The binder covers a patch on the Like-Sm ribonucleoprotein core from Thermoproteaceae where two helical stretches and nearby loops present aromatic and aliphatic side chains among charged ones. The binding effects described here, like the structures, are computed estimates that experiments would have to confirm.

Target sequence: MAFGEGARRFNAEVMGMLGRKVLVNLIGGSFYRGQLVGIDQGLNIVLVDVTNDRNERFPKVLIKSEAIRDIALVEEYIDLRELAKILEKYFPGMVKYIEETNTIIVSENVTVTEEGVKGTGLVARRVKEIYDEYVQSRKR

Starting minibinder, 63 residues: MSRNLTPEGRRELRFLRKFADDLDELLRSPDVGSPEVQREIARHIGRIANLAELIAEDIRANQ

Co-folded model of the target and the binder:
Amino acid sequence: MAFGEGARRFNAEVMGMLGRKVLVNLIGGSFYRGQLVGIDQGLNIVLVDVTNDRNERFPKVLIKSEAIRDIALVEEYIDLRELAKILEKYFPGMVKYIEETNTIIVSENVTVTEEGVKGTGLVARRVKEIYDEYVQSRKR
Amino acid sequence: MSRNLTPEGRRELRFLRKFADDLDELLRSPDVGSPEVQREIARHIGRIANLAELIAEDIRANQ
């Protein structure tokens, strides 16, 4: 295998955090929560839409690598009941929410779960767009 | 351009345009005579009409 497989994997995992919501714990115990939009070679980072541990808000924060204890991805909560109501507006009469499996069925063949949208065709494409906009609106 | 609409109304207008594009694609399909495509055409027309009504409600409520 080519040299640096461990380093290549590390870089891929770090780059995979870009654009996603993170919790940044600082040395000293305080933290920032926000969207990770920049990482340099020294692992200094830039967050946007930031809230700190005192609930103060900042449009953008640069955090020096020396202050960082760890960076954790924050799982986005997707409220599928709310999403089903949104989808009903666009696909009236074609949306079913199945509480037992936490699953939305659109037009009999498009499936929406917390993991994403499954299905093909024009309906699936538009459901995917609505899903993506919903998820984006929750990153704030 | 759409300052008389709420953000939700603007989203509804955006998707009305997307459904209209999808309808146009269906109408140009070589399979347009099939019952399956005809059913999907009817569904898209219904979706467009529903969104148009929601947009009209948004305008009335935003007076």
């Amino acid at each position: 295998m080519a040299f640096g497989e461990g380093a290549r994997r590390f870089n891929a995992e770090v780059m995979g955090m870009l654009g996603r919501k993170v919790l940044v714990n600082l040395i000293g115990g305080s933290f920032y929560r926000g969207q990770l939009v920049g990482i340099d070679q020294g692992l200094n980072i830039v967050l946007v839409d930031v809230t700190n541990d005192r609930n103060e808000r900042f449009p953008k924060v640069l955090i020096k690598s020396e202050a960082i204890r760890d960076i954790a991805l924050v799982e986005e909560y997707i409220d599928l009941r709310e999403l089903a109501k949104i989808l009903e507006k666009y696909f009236p009469g074609m949306v079913k929410y199945i509480e037992e499996t936490n699953t939305i069925i659109v037009s009999e063949n498009v499936t929406v779960t917390e993991e994403g949208v499954k299905g093909t065709g024009l309906v699936a494409r538009r459901v995917k767009e609505i899903y993506d906009e919903y998820v984006q609106s929750r990153k704030r | 351009m759409s300052r008389n609409l709420t953000p939700e109304g603007r989203r509804e207008l955006r998707f009305l345009r997307k459904f209209a594009d999808d309808l146009d694609e269906l109408l140009r399909s070589p399979d347009v005579g099939s019952p399956e495509v005809q059913r999907e055409i009817a569904r898209h027309i219904g979706r467009i009409a529903n969104l148009a009504e929601l947009i009209a409600e948004d305008i009335r409520a935003n007076q």

In the starting model, binder helix 1 lies across target Y90 and F91 and along the target helix that runs from L122 to E133. Binder helix 2 meets target residues K89 to P92. Each mutant is compared with the parent sequence, meaning the best design so far, and all mutations are in the binder.

L51F enlarges a helix 2 leucine that rests against target Y90. The mutant is far inferior by the score and is dropped. It has no reliably predicted pose, so a lack of room for the rigid ring beside Y90 is only a guess.

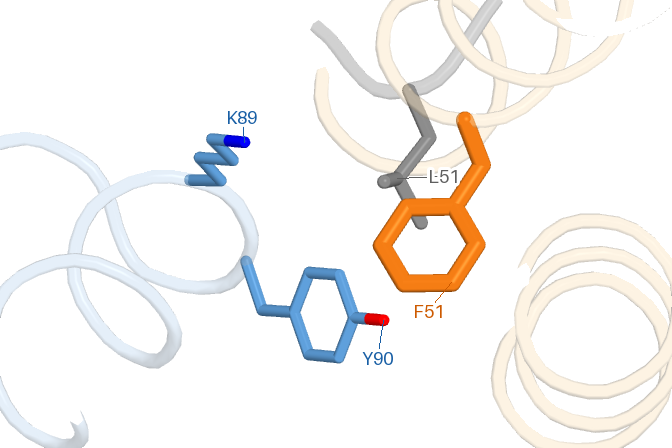
L51F near target K89 and Y90, with the old side chain in gray, the new one in orange and target residues in blue. Dashes in these pictures mark polar contacts in a single prediction; the discussion ignores those that don't recur across predictions.

N50H replaces a helix 2 asparagine that hydrogen-bonds to the backbone of target K89 and touches P92. By the score this mutant is superior, and it becomes the parent sequence. The histidine keeps the P92 contact without the hydrogen bond, so its flat ring may simply fit the proline better.

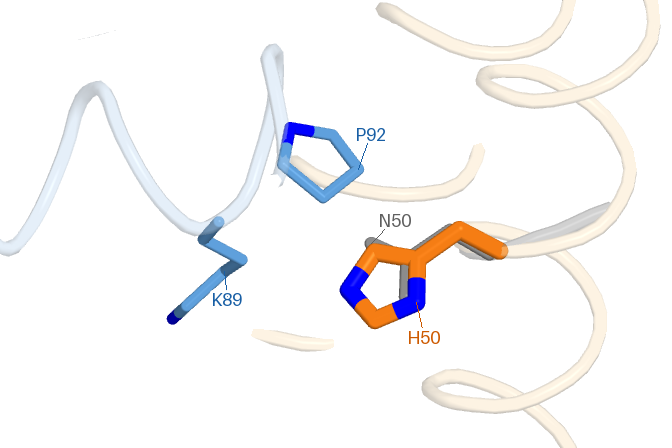
N50H beside target K89 and P92.

R14P+D22Y alters two charged residues of helix 1. R14 forms a salt bridge with target E133, while D22 touches target L122 and, in this parent, pairs with R125 and R126. The result is far inferior by the score, and no dependable pose emerges. Proline can break a helix and neither new residue can form a salt bridge, so either mutation could be responsible.

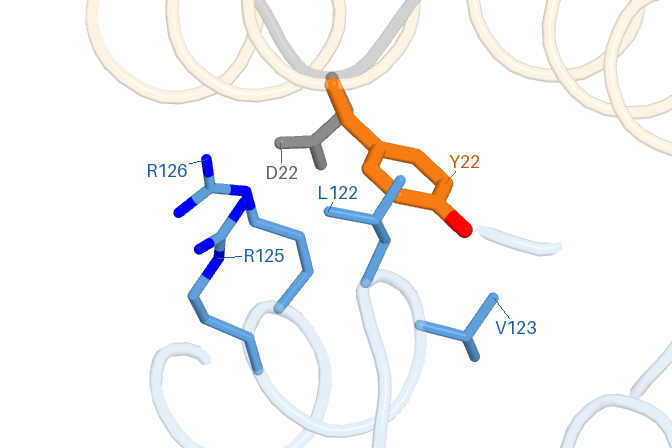
D22Y laid onto the earlier design's pose, with target L122, V123, R125 and R126.

R43H changes a helix 2 arginine that lies against target M94 and pairs with E108. The score is about level, and the parent sequence stays. Histidine still reaches M94, which suggests that the lost salt bridge contributes little.

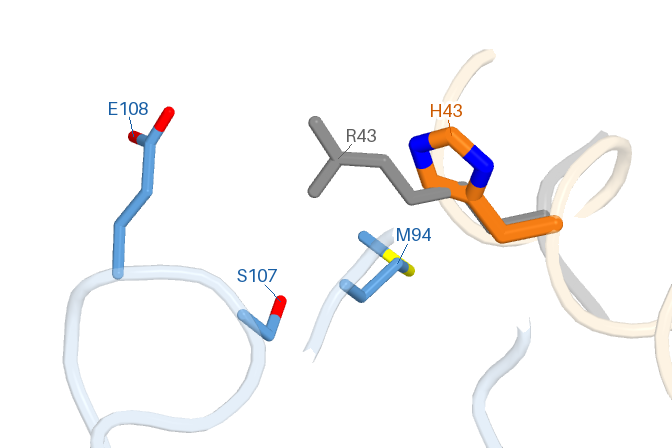
R43H with target M94, S107 and E108.

R47F puts an aromatic ring in place of a helix 2 arginine that contacts target F91. This mutant is far superior by the score, and R47F joins N50H in the parent sequence. F47 spreads over target F91, P92 and M94, and binder R43 gains a hydrogen bond to target S107. That nonpolar loop probably suits a broad, uncharged ring better than a charged side chain.

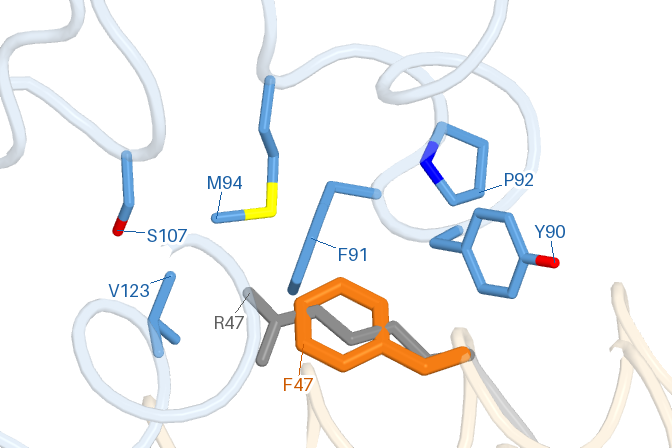
R47F among target Y90, F91, P92, M94, S107 and V123.

E12W+F15Y acts on helix 1, where E12 now only grazes target K89 and Y90, and F15 sits against target Y90, E129, I130 and E133. The pair is superior by the score, and both mutations are carried forward. W12 leans on Y90, while Y15 keeps the contacts of phenylalanine and adds a hydrogen bond to E133. Binder E8 loses its salt bridge to target K89, and binder K18 its packing against target E129. The added aromatic surface, the new hydroxyl or both may outweigh those losses.

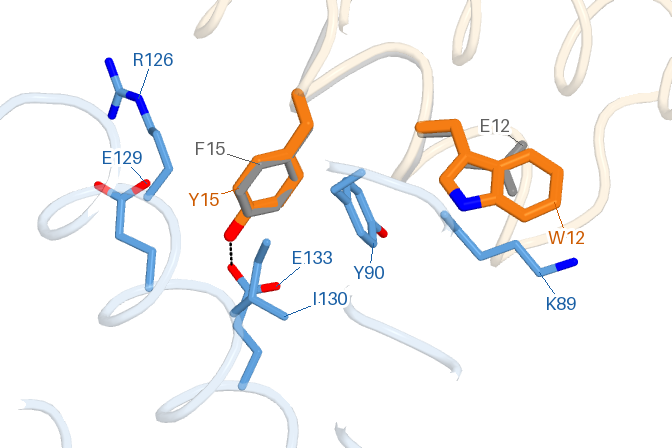
E12W+F15Y with target K89, Y90, R126, E129, I130 and E133.

R11S shortens a helix 1 arginine that, in the current parent, hydrogen-bonds to target Y90 and forms a salt bridge with E133. The score hardly moves, so the mutation is not kept. Serine retains only the bond to Y90. The salt bridge may be dispensable because binder R14 also pairs with E133.

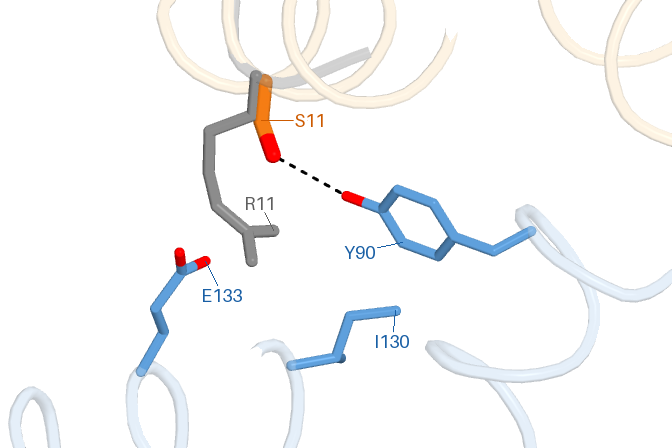
R11S near target Y90, I130 and E133.

R11S+E25F combines that serine with a change to helix 1 residue E25, which only brushes target L122 and R125. Mutant and parent are roughly equal by the score. S11 again bonds to Y90, F25 settles against L122, and binder F47 picks up target V123. The extra packing brings no evident benefit, and neither mutation is adopted.

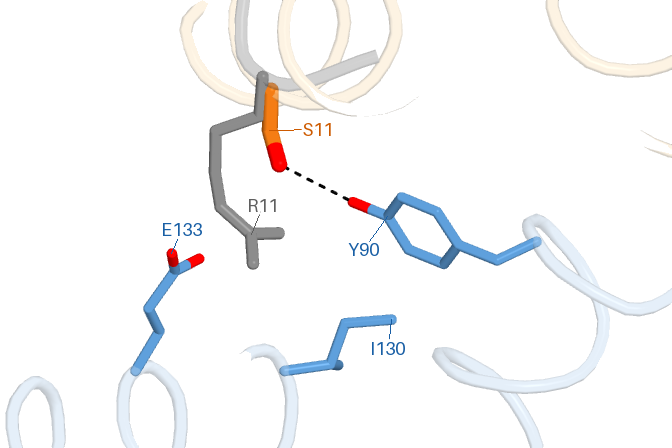
R11S from R11S+E25F, with target Y90, I130 and E133.

F19W enlarges a helix 1 phenylalanine nestled among target Y90, F91 and R126. By the score, the mutant is far inferior. Tryptophan keeps all of those neighbours and even adds a hydrogen bond to the Y90 backbone, so the contacts do not explain the drop. The larger ring may strain a close fit.

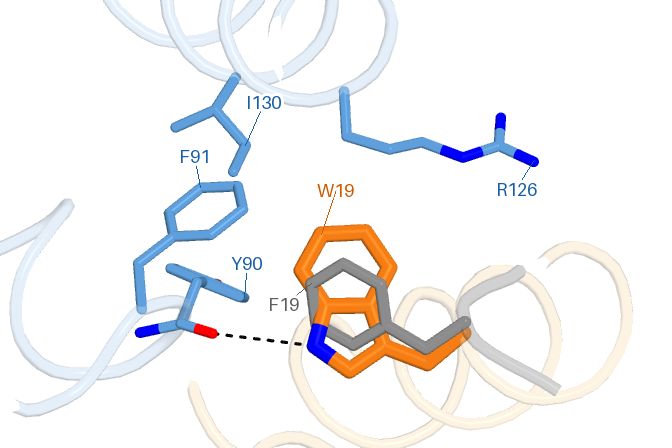
F19W among target Y90, F91, R126 and I130.

R43M replaces the arginine that now touches target M94 and hydrogen-bonds to S107. It leaves the score essentially unchanged, and R43 stays. Methionine keeps only the M94 contact, as histidine does, so polar contacts from this position appear optional.

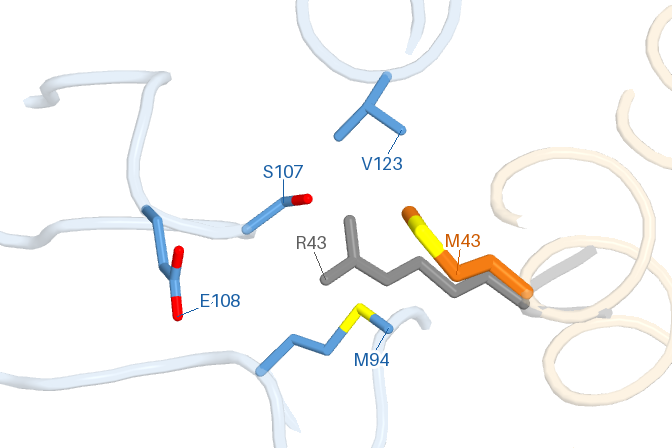
R43M with target M94, S107, E108 and V123.

E25F alone swaps out the glutamate at the fringe of target L122 and R125. The mutant is on a par with the parent sequence and is set aside. F25 contacts L122, and binder R43 regains its salt bridge to target E108. Position 25 may be too exposed for a ring to add much.

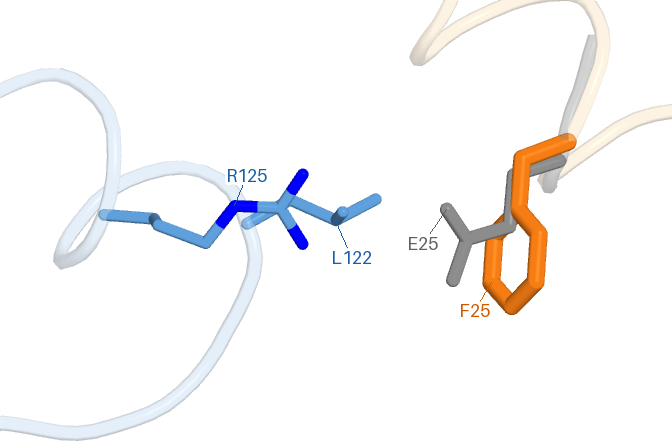
E25F beside target L122 and R125.

R11S+R43M removes both the arginine that engages target Y90 and E133 and the one that engages target M94 and S107. The score shows no real difference, and the parent sequence stands. S11 still bonds to Y90 and M43 still rests on M94, in keeping with the single mutants.

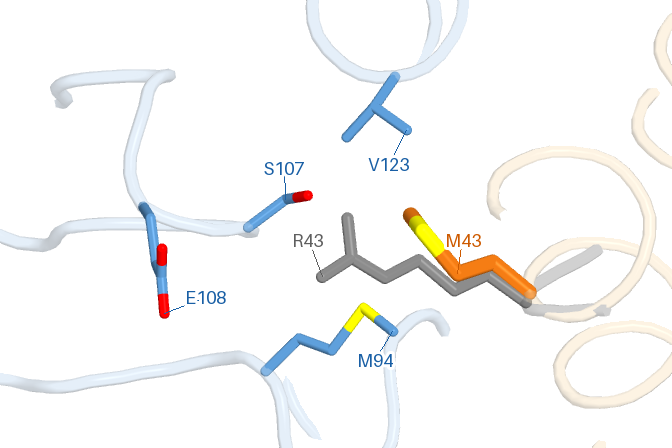
R43M from R11S+R43M, with target M94, S107, E108 and V123.

L26I+F47M changes a helix 1 leucine lying on target L122 and the ring that covers target F91, P92 and M94. This combination is far inferior by the score. I26 still meets L122, but M47 reaches only F91, and new hydrogen bonds from binder W12 to target Y90 and from binder H50 to the target K89 backbone do not compensate. Reduced coverage of the loop is a likely cause, although isoleucine is less at home in helices than leucine and may share the blame.

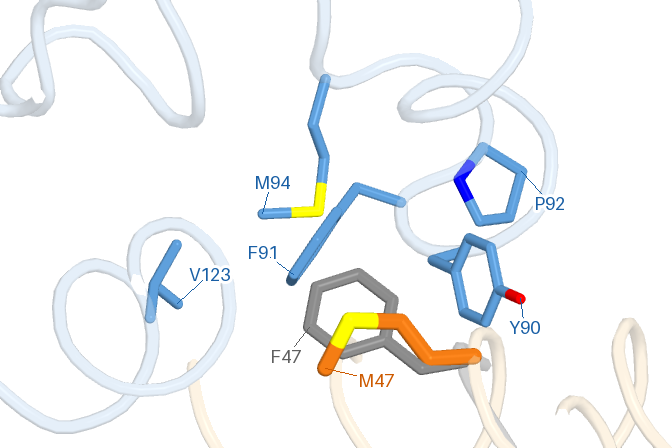
F47M with target Y90, F91, P92, M94 and V123.

R11K keeps a positive charge at the position that contacts target Y90 and E133. It is about even by the score and is not taken up. Lysine holds the salt bridge and loses the hydrogen bond, the reverse of serine, so neither contact seems essential by itself.

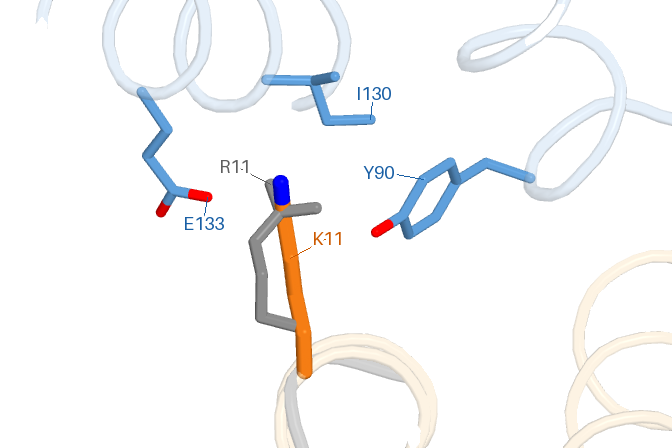
R11K near target Y90, I130 and E133.

D22W+L54F replaces the aspartate that touches target L122 and pairs with R126, along with a helix 2 leucine resting on target K89. The mutant proves far inferior by the score and cannot be placed on the target with confidence. As with D22Y, a bulky ring displaces a charge that complements R126. This is a plausible cause, but neither mutation at position 22 is tested alone.

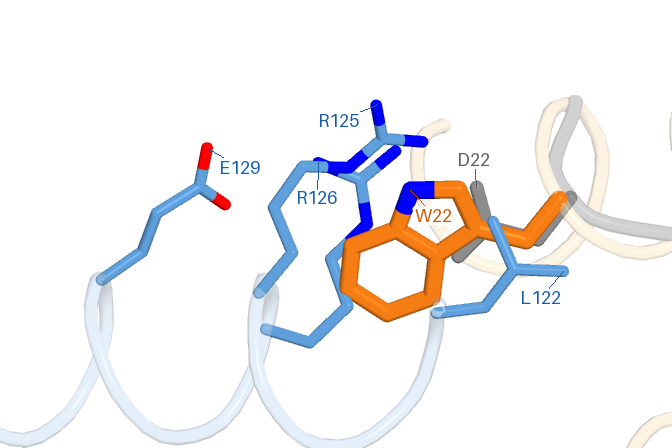
D22W laid onto the earlier design's pose, with target L122, R125, R126 and E129.

R11Q+F19A neutralizes the arginine next to target Y90 and E133 and removes the ring that sits among target Y90, F91 and R126. It is far inferior to the parent sequence by the score, with no trustworthy pose. Because position 11 tolerates serine and lysine, a gap left by F19A is the likelier cause, though the two mutations are not separated.

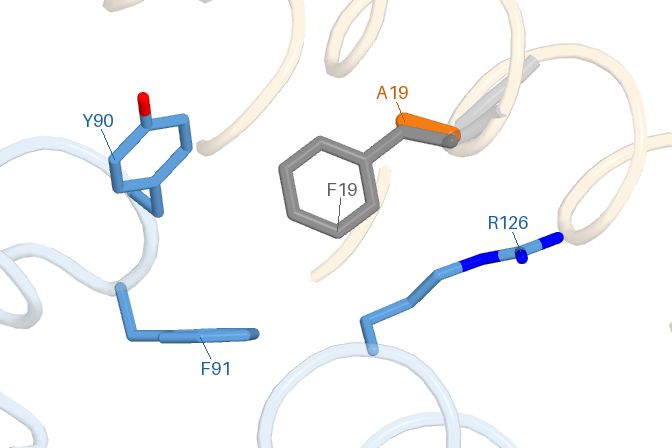
F19A laid onto the earlier design's pose, with target Y90, F91 and R126.

The best design overall is E12W+F15Y+R47F+N50H. It is far superior to the starting design by the score, and its interface is predicted with confidence.

Final sequence: MSRNLTPEGRRWLRYLRKFADDLDELLRSPDVGSPEVQREIARHIGFIAHLAELIAEDIRANQ

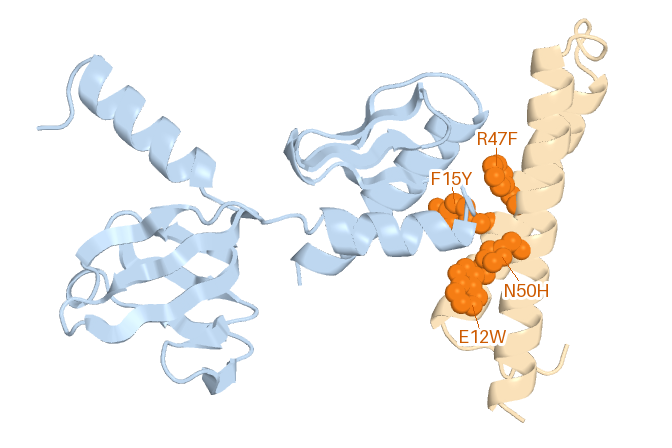
The whole final complex, with the target in pale blue, the binder in pale orange and the side chains that differ from the start as orange spheres.

The predictions favor a binder that surrounds target Y90, F91, P92 and M94 with rings of suitable size. The clearest gain comes from phenylalanine at binder position 47, with smaller ones from histidine at 50 and from tryptophan at 12 together with tyrosine at 15. Phenylalanine is preferred to tryptophan at 19, and leucine to phenylalanine at 51. Around this core, the best design keeps binder L26 and L54 against target L122 and K89, and binder R14, K18 and D22 opposite the complementary charges of target E133, E129 and R126. Binder positions 11, 25 and 43 accept other side chains with little predicted effect.

The predictions argue against enlarging binder residues 19 or 51. On the weaker evidence of paired mutations, they also discourage alanine at 19, methionine at 47, bulky aromatics at 22 and a proline within helix 1.